Tuning a minibinder against a DUF3284 protein

The starting design was a 63-residue minibinder with two helices, the first lying along its target, a DUF3284 domain-containing protein from an Erysipelotrichia bacterium.

Target: MLKYEKVLNVSASDFYNTVLLSIIAEIKQATGKTVTIADLKNGYKYKNNIKRNGKWVEGSVNIRRPILNKEIVTTLTVLKSSYEMKYIIEKISEDSIKVTHIQTSPVSDGFINSLLFKNRTNKRFKDIEKYIKQTGKKETE

Starting design: MSFYTKDIYLPLFLEEIQGINEGVDRALKNAKSKGEKKRIKKAGRKIVKALNKAQDDLLDALS

The predicted pose of the binder on its target:
């Protein structure tokens, strides 16, 4: 299990909805289908193609347990391996949250992989926070 | 809006890194001197750093 948490200066709703919108973008890229946030309920599933060892193989993503503004859980299945990606969102104030990203997989959680996971996840959180703040700025102009 | 796409590729990338580190560990077990062990460790860190940079650049291009 790999875990990273960070305090972000955005609302729980904005973070939650931004992650769901990025799932919708991935579904569009993977299947050509345009879906809405309302479509992303427990058990929503789509297929994607993943390149592994120079070959394209079929993967499947399942959205398992969205809890409004609090939790998003997805599972990627590729070949016989399963990878769970979880966001836990804890409200601190109207404009501040603690977000925890958890990856559960057969992958090693030793020092090197833990460091890479933390660095990549920290960059992801910063990029999401920046996106939210830039989107809010555009709407007020 | 490629945030979730990057989430999908992260565990797959970490599996590739694990394979590299397992190879480094095997080479270290066969090393015959402190000098050889030092060179193997350095080479392993260089490979991981280069792959991490390349993957990060690729994912940034998906924006």
């Amino acid at each position: 299990m790999l875990k990273y948490e960070k305090v972000l200066n955005v609302s729980a709703s904005d973070f939650y909805n931004t992650v769901l919108l990025s799932i919708i973008a991935e579904i569009k890229q993977a299947t050509g289908k345009t879906v809405t946030i309302a479509d992303l309920k427990n058990g929503y599933k789509y297929k994607n193609n993943i390149k592994r060892n120079g070959k394209w193989v079929e993967g499947s993503v399942n959205i398992r347990r969205p809890i409004l503004n609090k939790e998003i859980v997805t599972t990627l299945t590729v070949l016989k391996s399963s990878y769970e990606m979880k966001y836990i969102i804890e409200k601190i104030s109207e404009d501040s949250i603690k977000v925890t990203h958890i990856q559960t997989s057969p992958v090693s959680d030793g020092f090197i992989n833990s460091l890479l996971f933390k660095n990549r996840t920290n960059k992801r959180f910063k990029d999401i926070e920046k996106y939210i703040k830039q989107t809010g700025k555009k709407e007020t102009e | 809006m490629s945030f979730y796409t990057k989430d999908i590729y992260l565990p797959l990338f970490l599996e590739e890194i694990q394979g590299i580190n397992e190879g480094v560990d095997r080479a270290l077990k066969n090393a015959k001197s402190k000098g050889e062990k030092k060179r193997i460790k350095k080479a392993g860190r260089k490979i991981v750093k280069a792959l991490n940079k390349a993957q990060d650049d690729l994912l940034d291009a998906l924006s």

Near the binder's N-terminus, F3 sat among target T18, S22, R124, D127, I128 and Y131, while binder D7 paired with target R124. Farther along, binder P11, L12 and E15 gathered around target Y83, and the second helix reached target R120 through N52 and Q55.

All structures and binding outcomes here are computed predictions, untested by experiment. Each mutant was compared with the parent sequence, meaning the best design up to that point, and every change was made in the binder.

1. F3W enlarged the aromatic ring lying between the target helices that carry S22 and I128. Predicted affinity increased, and the change was kept. Tryptophan touched the same residues and added a backbone hydrogen bond to target S22, while distant binder N21 gained contacts around target S108. The broader ring probably filled its site better.

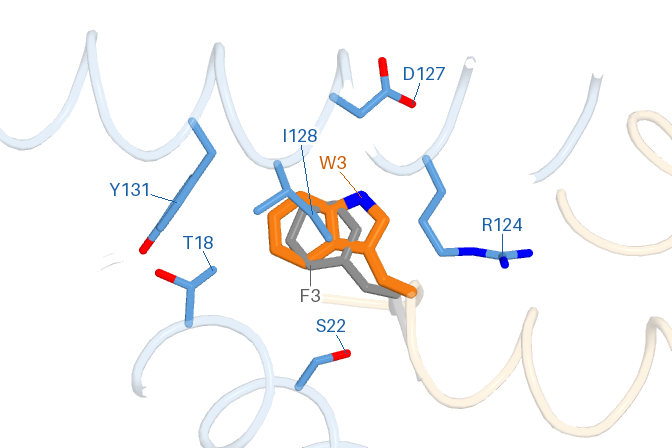
F3W beside target S22, R124, I128 and Y131, with the old side chain gray, the new one orange and target residues blue. In every panel, a dashed line is a polar contact in that particular model; the text goes by what most predictions agree on, which may be fewer bonds.

2. L12F+N21L replaced a leucine resting on target I50, R52, L76 and Y83, and an asparagine hydrogen-bonded to target S108 and the backbone of I112 and N113. Computed binding went down sharply. The phenylalanine traded target L76 for V78, and the new leucine touched only I112. Losing the asparagine's hydrogen bonds was a likely cost, though either change could have contributed.

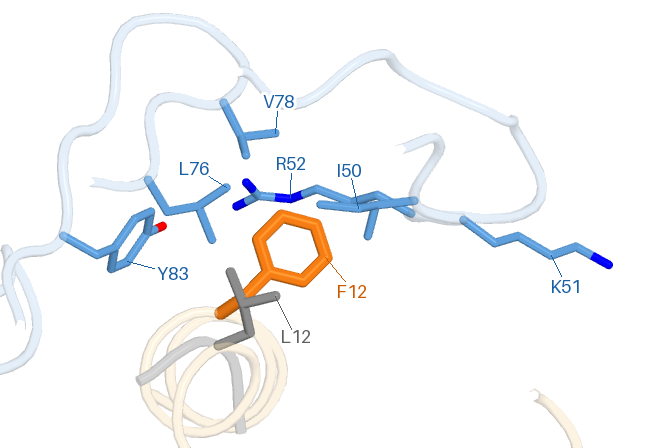
L12F among target I50, R52, L76, V78 and Y83.

3. D7Y+N21V changed the same asparagine along with the aspartate that bonded to target Y87 and R124. The pair was predicted to diminish binding greatly. Tyrosine lay against target T74, Y87 and R124, and valine against I112 and N113, but this packing apparently could not replace the lost salt bridge and hydrogen bonds.

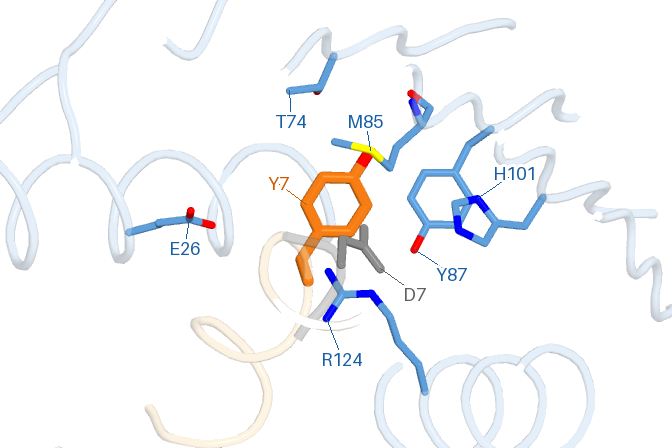
D7Y with target T74, Y87 and R124.

4. Y4Q removed a tyrosine that touched target S22, I23 and E26 and hydrogen-bonded to T74. Predicted affinity held about level, so the parent sequence stayed. Glutamine touched only target S22, but binder I8 and P11 picked up target M85, perhaps offsetting the loss.

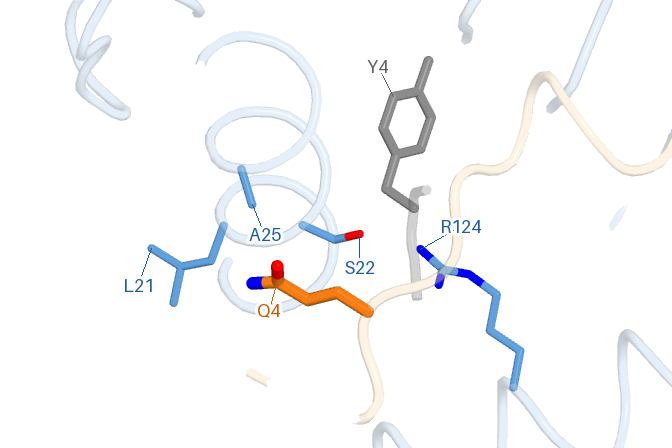
Y4Q near target L21, S22 and A25, with the old binder overlaid on the new pose.

5. E15S shortened a glutamate that formed a salt bridge with target R52, hydrogen-bonded to Y83 and touched V107. Computed binding hardly moved, and the change was dropped. Serine made a hydrogen bond to target R52, suggesting that a neutral polar group could serve here.

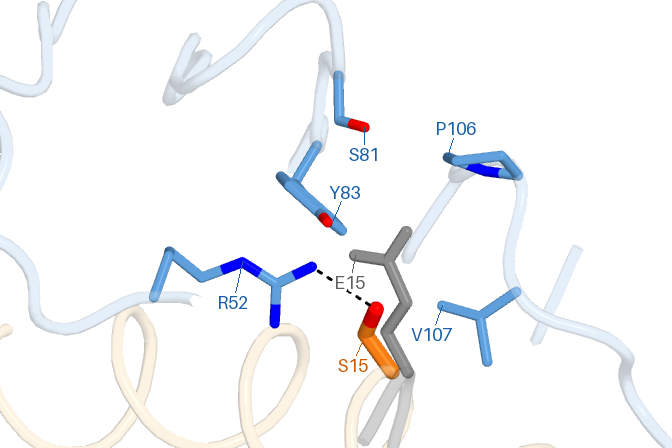
E15S beside target R52, Y83 and V107.

6. G44Y put a ring on the second helix, where glycine had only grazed target F111 and I112. Predicted affinity decreased steeply. Tyrosine reached target I112, but binder N21 lost its hydrogen bond to the target N113 backbone. The added bulk may have disturbed a close fit.

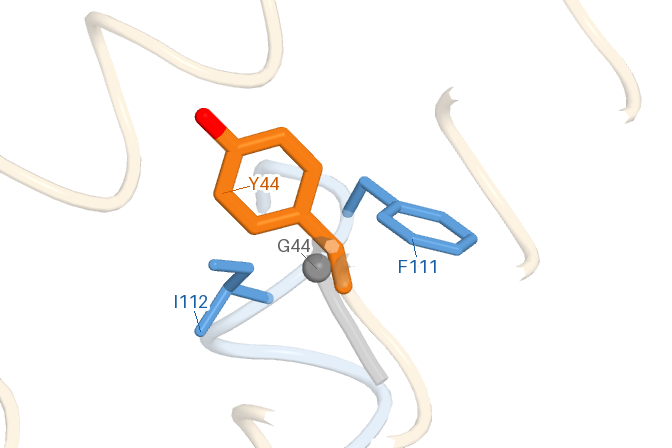
G44Y facing target F111 and I112.

7. I17F+N21Q enlarged an isoleucine that brushed target I112, N113 and L116, and lengthened the amide bonded to target S108, I112 and N113. Computed binding went down. Glutamine made a similar set of hydrogen bonds, while phenylalanine found no stable partner. Keeping an amide may explain why the loss was milder than in the mutants carrying N21L or N21V.

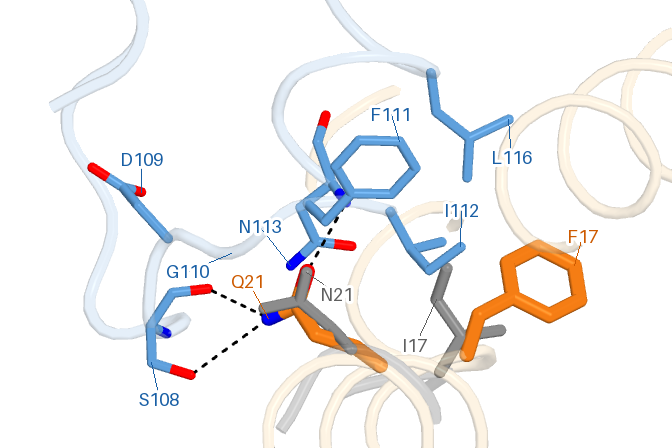
I17F+N21Q near target S108, I112, N113 and L116.

8. P11A swapped out a first-helix proline that leaned on target Y83 and Q103. This was predicted to boost binding, and it joined F3W in the parent sequence. Alanine retained only target Y83, so its own contacts did not explain the gain. Proline lacks the backbone NH that helices use for hydrogen bonding, and alanine plausibly steadied the helix.

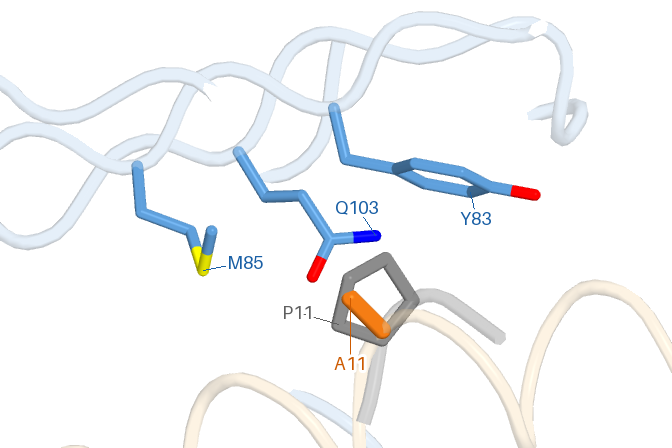
P11A against target Y83, M85 and Q103.

9. E15Q neutralized the glutamate next to target R52, Y83 and V107. Predicted affinity was essentially unchanged, and glutamate stayed. Glutamine lost the salt bridge but kept the other contacts, again suggesting that the charge was dispensable.

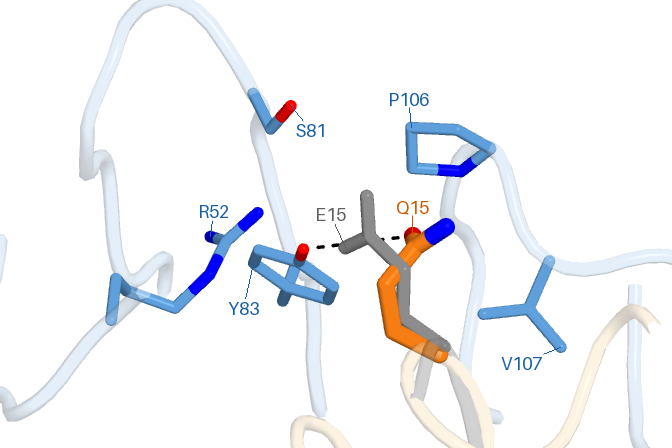
E15Q with target R52, Y83 and V107.

10. S2L+L28V replaced a serine hydrogen-bonded to the target S22 backbone and a leucine touching target F111. Computed binding went down a long way. The new leucine shifted to target A25 and Q29, while the shorter valine lost hold of F111. Either missing interaction could have mattered.

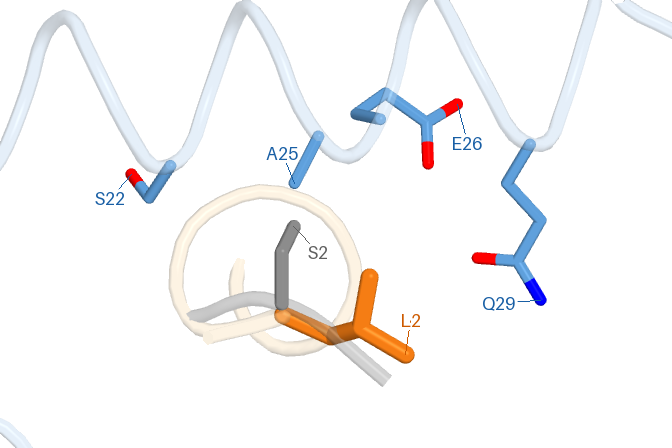
S2L near target S22, A25 and Q29.

11. D56A removed a second-helix aspartate paired with target R120. With computed binding about the same, the parent sequence was retained. Alanine scarcely reached the arginine, but binder Q55 gained a hydrogen bond to it, which may have compensated.

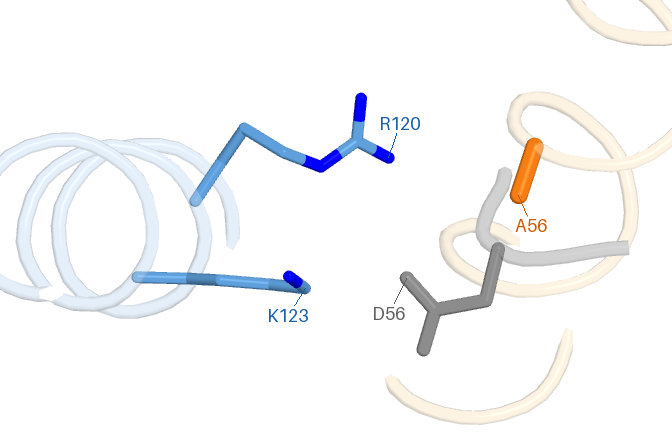
D56A beside target R120 and K123.

12. Y4Q+I17V revisited the tyrosine on target S22, I23, E26 and T74, and trimmed the isoleucine skimming target I112, N113 and L116. Computed binding went up, and both changes were carried forward. This time glutamine kept target I23, E26 and the hydrogen bond to T74. Valine stayed at the fringe, and binder I8 gained target I50 and L76. Y4Q alone had been neutral before P11A, so the gain may have come from valine, the altered helix or the combination.

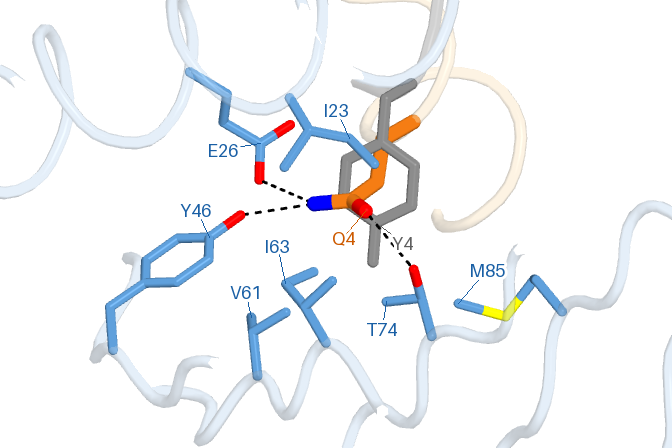
Y4Q among target I23, E26 and T74.

13. D7Y+N21Y put tyrosines in place of the aspartate bonded to target Y87 and R124 and the asparagine bonded to target S108, I112 and N113. Predicted affinity decreased greatly, and the binder could not be placed reliably. Large rings probably suited one or both polar sites poorly.

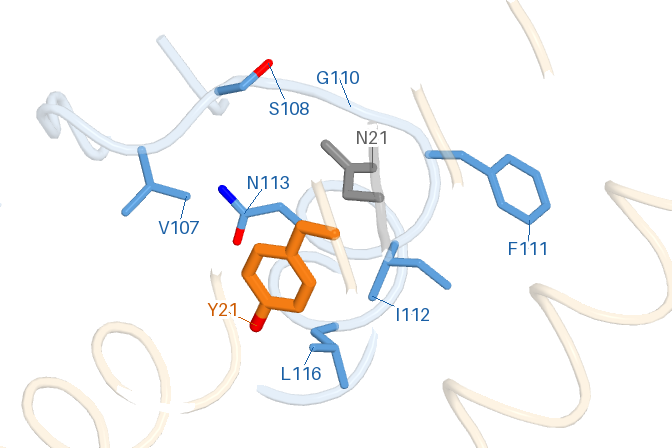
N21Y with target S108, G110, I112 and N113.

14. G44W introduced the largest side chain at the glycine just within reach of target F111 and I112. It was predicted to diminish binding severely, leaving no trustworthy model of the complex. Together with G44Y, it suggested too little room for an aromatic ring.

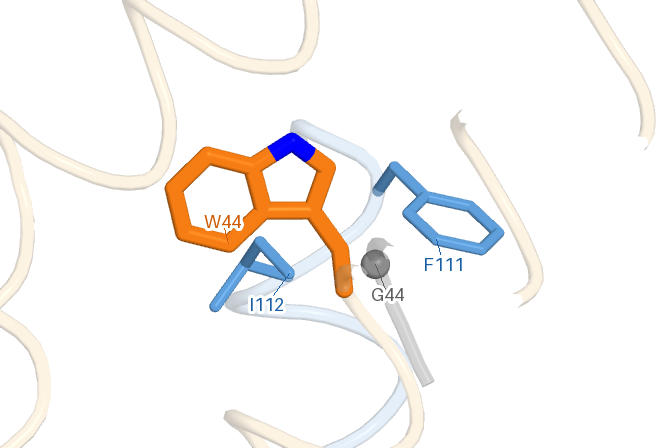
G44W near target F111 and I112.

15. W3E+N21T replaced the tryptophan nestled among target T18, S22, R124, I128 and Y131, plus the asparagine bridging target S108, I112 and N113. Computed binding went down heavily. Glutamate formed a salt bridge with target R124 but gave up the ring's other contacts, and threonine touched I112 and N113 without hydrogen bonding. The new charge pair seemed a poor trade for those losses.

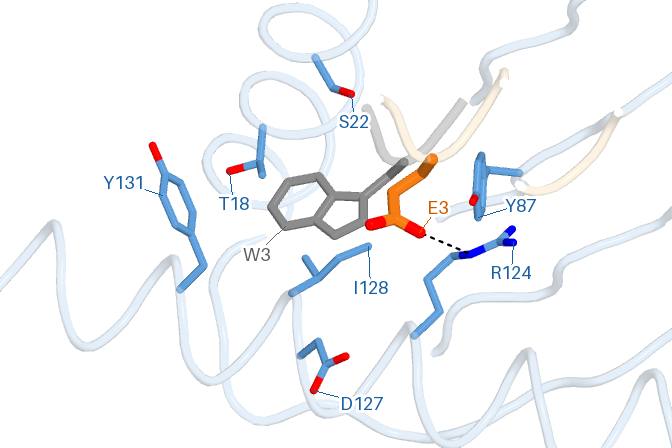
W3E among target T18, S22, R124, I128 and Y131.

16. K6A+E16Q shortened a lysine lying along target R124 and neutralized a glutamate at the edge of target R52 and N53. Predicted affinity decreased. Both new side chains made only glancing contact, and binder I8 slipped off target I50 and L76. Lost packing or weaker attraction to target R52 could have been responsible.

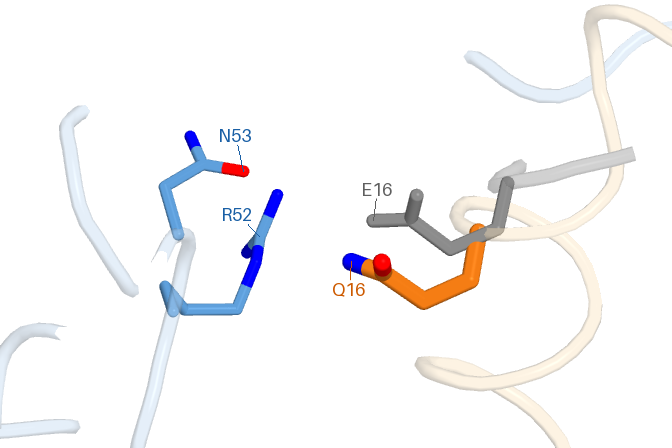
E16Q next to target R52 and N53.

17. L10Y+L62N changed one leucine on target R120 and another on target K51 and W56. The combination was predicted to diminish binding. Tyrosine gained no new partner, and asparagine lost target W56. Giving up that hydrophobic contact was a plausible cause, though neither change was tested alone.

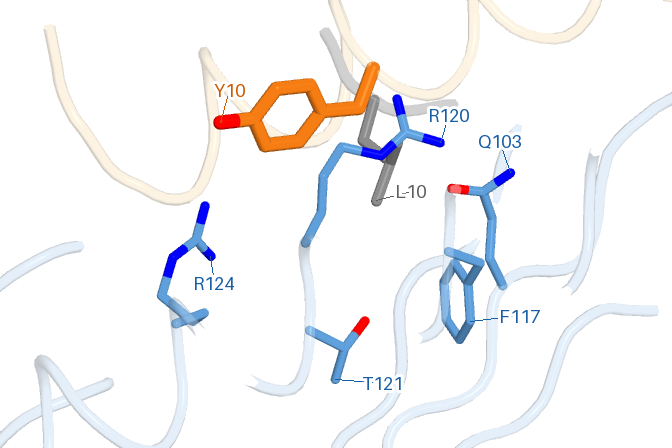
L10Y beside target F117, R120 and R124.

18. W3F+I8K restored phenylalanine between target S22 and I128 and replaced the isoleucine on target I50, L76 and M85. Predicted affinity stayed about where it was, and neither change was kept. The ring occupied the same site, while lysine held on to target L76 and formed a salt bridge with E26. Since tryptophan had been favored earlier, lysine may have offset the smaller ring.

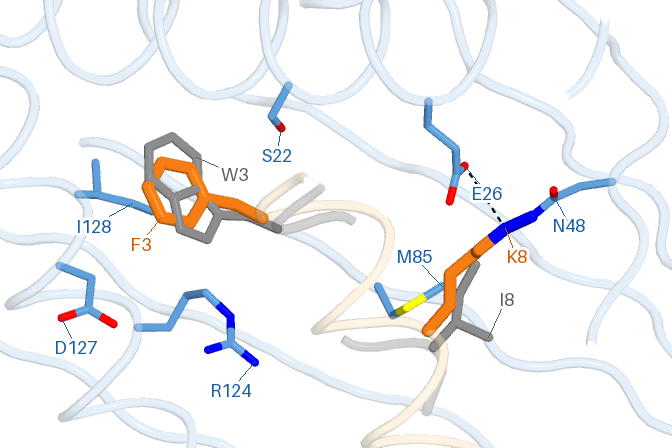
W3F+I8K with target S22, E26, M85, R124 and I128.

19. V17L+Q55S enlarged the valine loosely touching target N113 and L116 and shortened the glutamine against target R120. A large decrease in predicted affinity followed. Leucine stayed peripheral, serine hardly reached the arginine, and binder I8 and Y9 lost contacts around target I50 and K51. The binder may have shifted, but the effects of the two changes could not be separated.

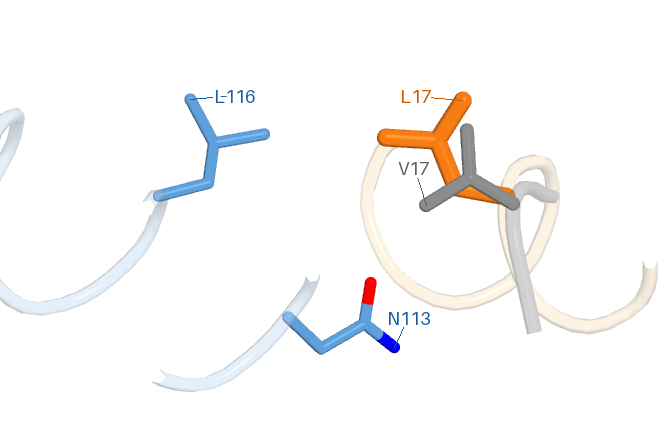
V17L near target N113 and L116.

The best design was mutant 12, which carried F3W+Y4Q+P11A+I17V and had much higher predicted affinity than the start.

Final design: MSWQTKDIYLALFLEEVQGINEGVDRALKNAKSKGEKKRIKKAGRKIVKALNKAQDDLLDALS

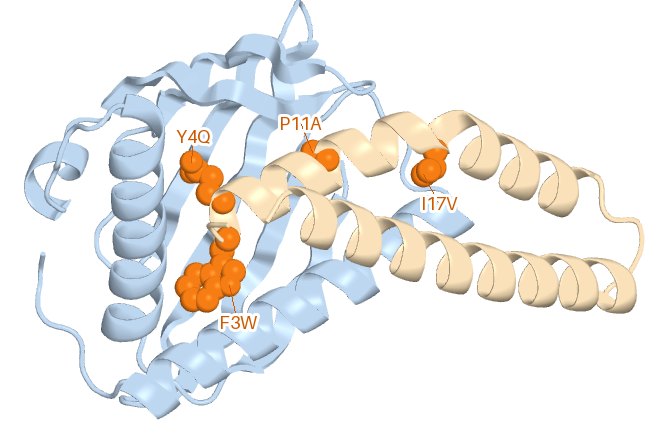
The final complex, with the target pale blue, the binder pale orange and the changed side chains as orange spheres.

For this target, the predictions favor a large aromatic at binder position 3, between the target helices, and alanine over proline at 11. They also favor keeping aspartate at 7 for target Y87 and R124, and asparagine at 21 for target S108, I112 and N113, although neither was changed alone. Glutamine at 4 with valine at 17 was favored as a pair. Paired changes likewise suggest preserving binder L28 and L62 against target F111 and W56, and binder K6 and Q55 against target R124 and R120.

The charges at binder positions 15 and 56 each appeared optional. The predictions argue against aromatic bulk at 44, larger side chains at 17 in the combinations tried, and trading the hydrogen bonds at 7 and 21 for packing alone.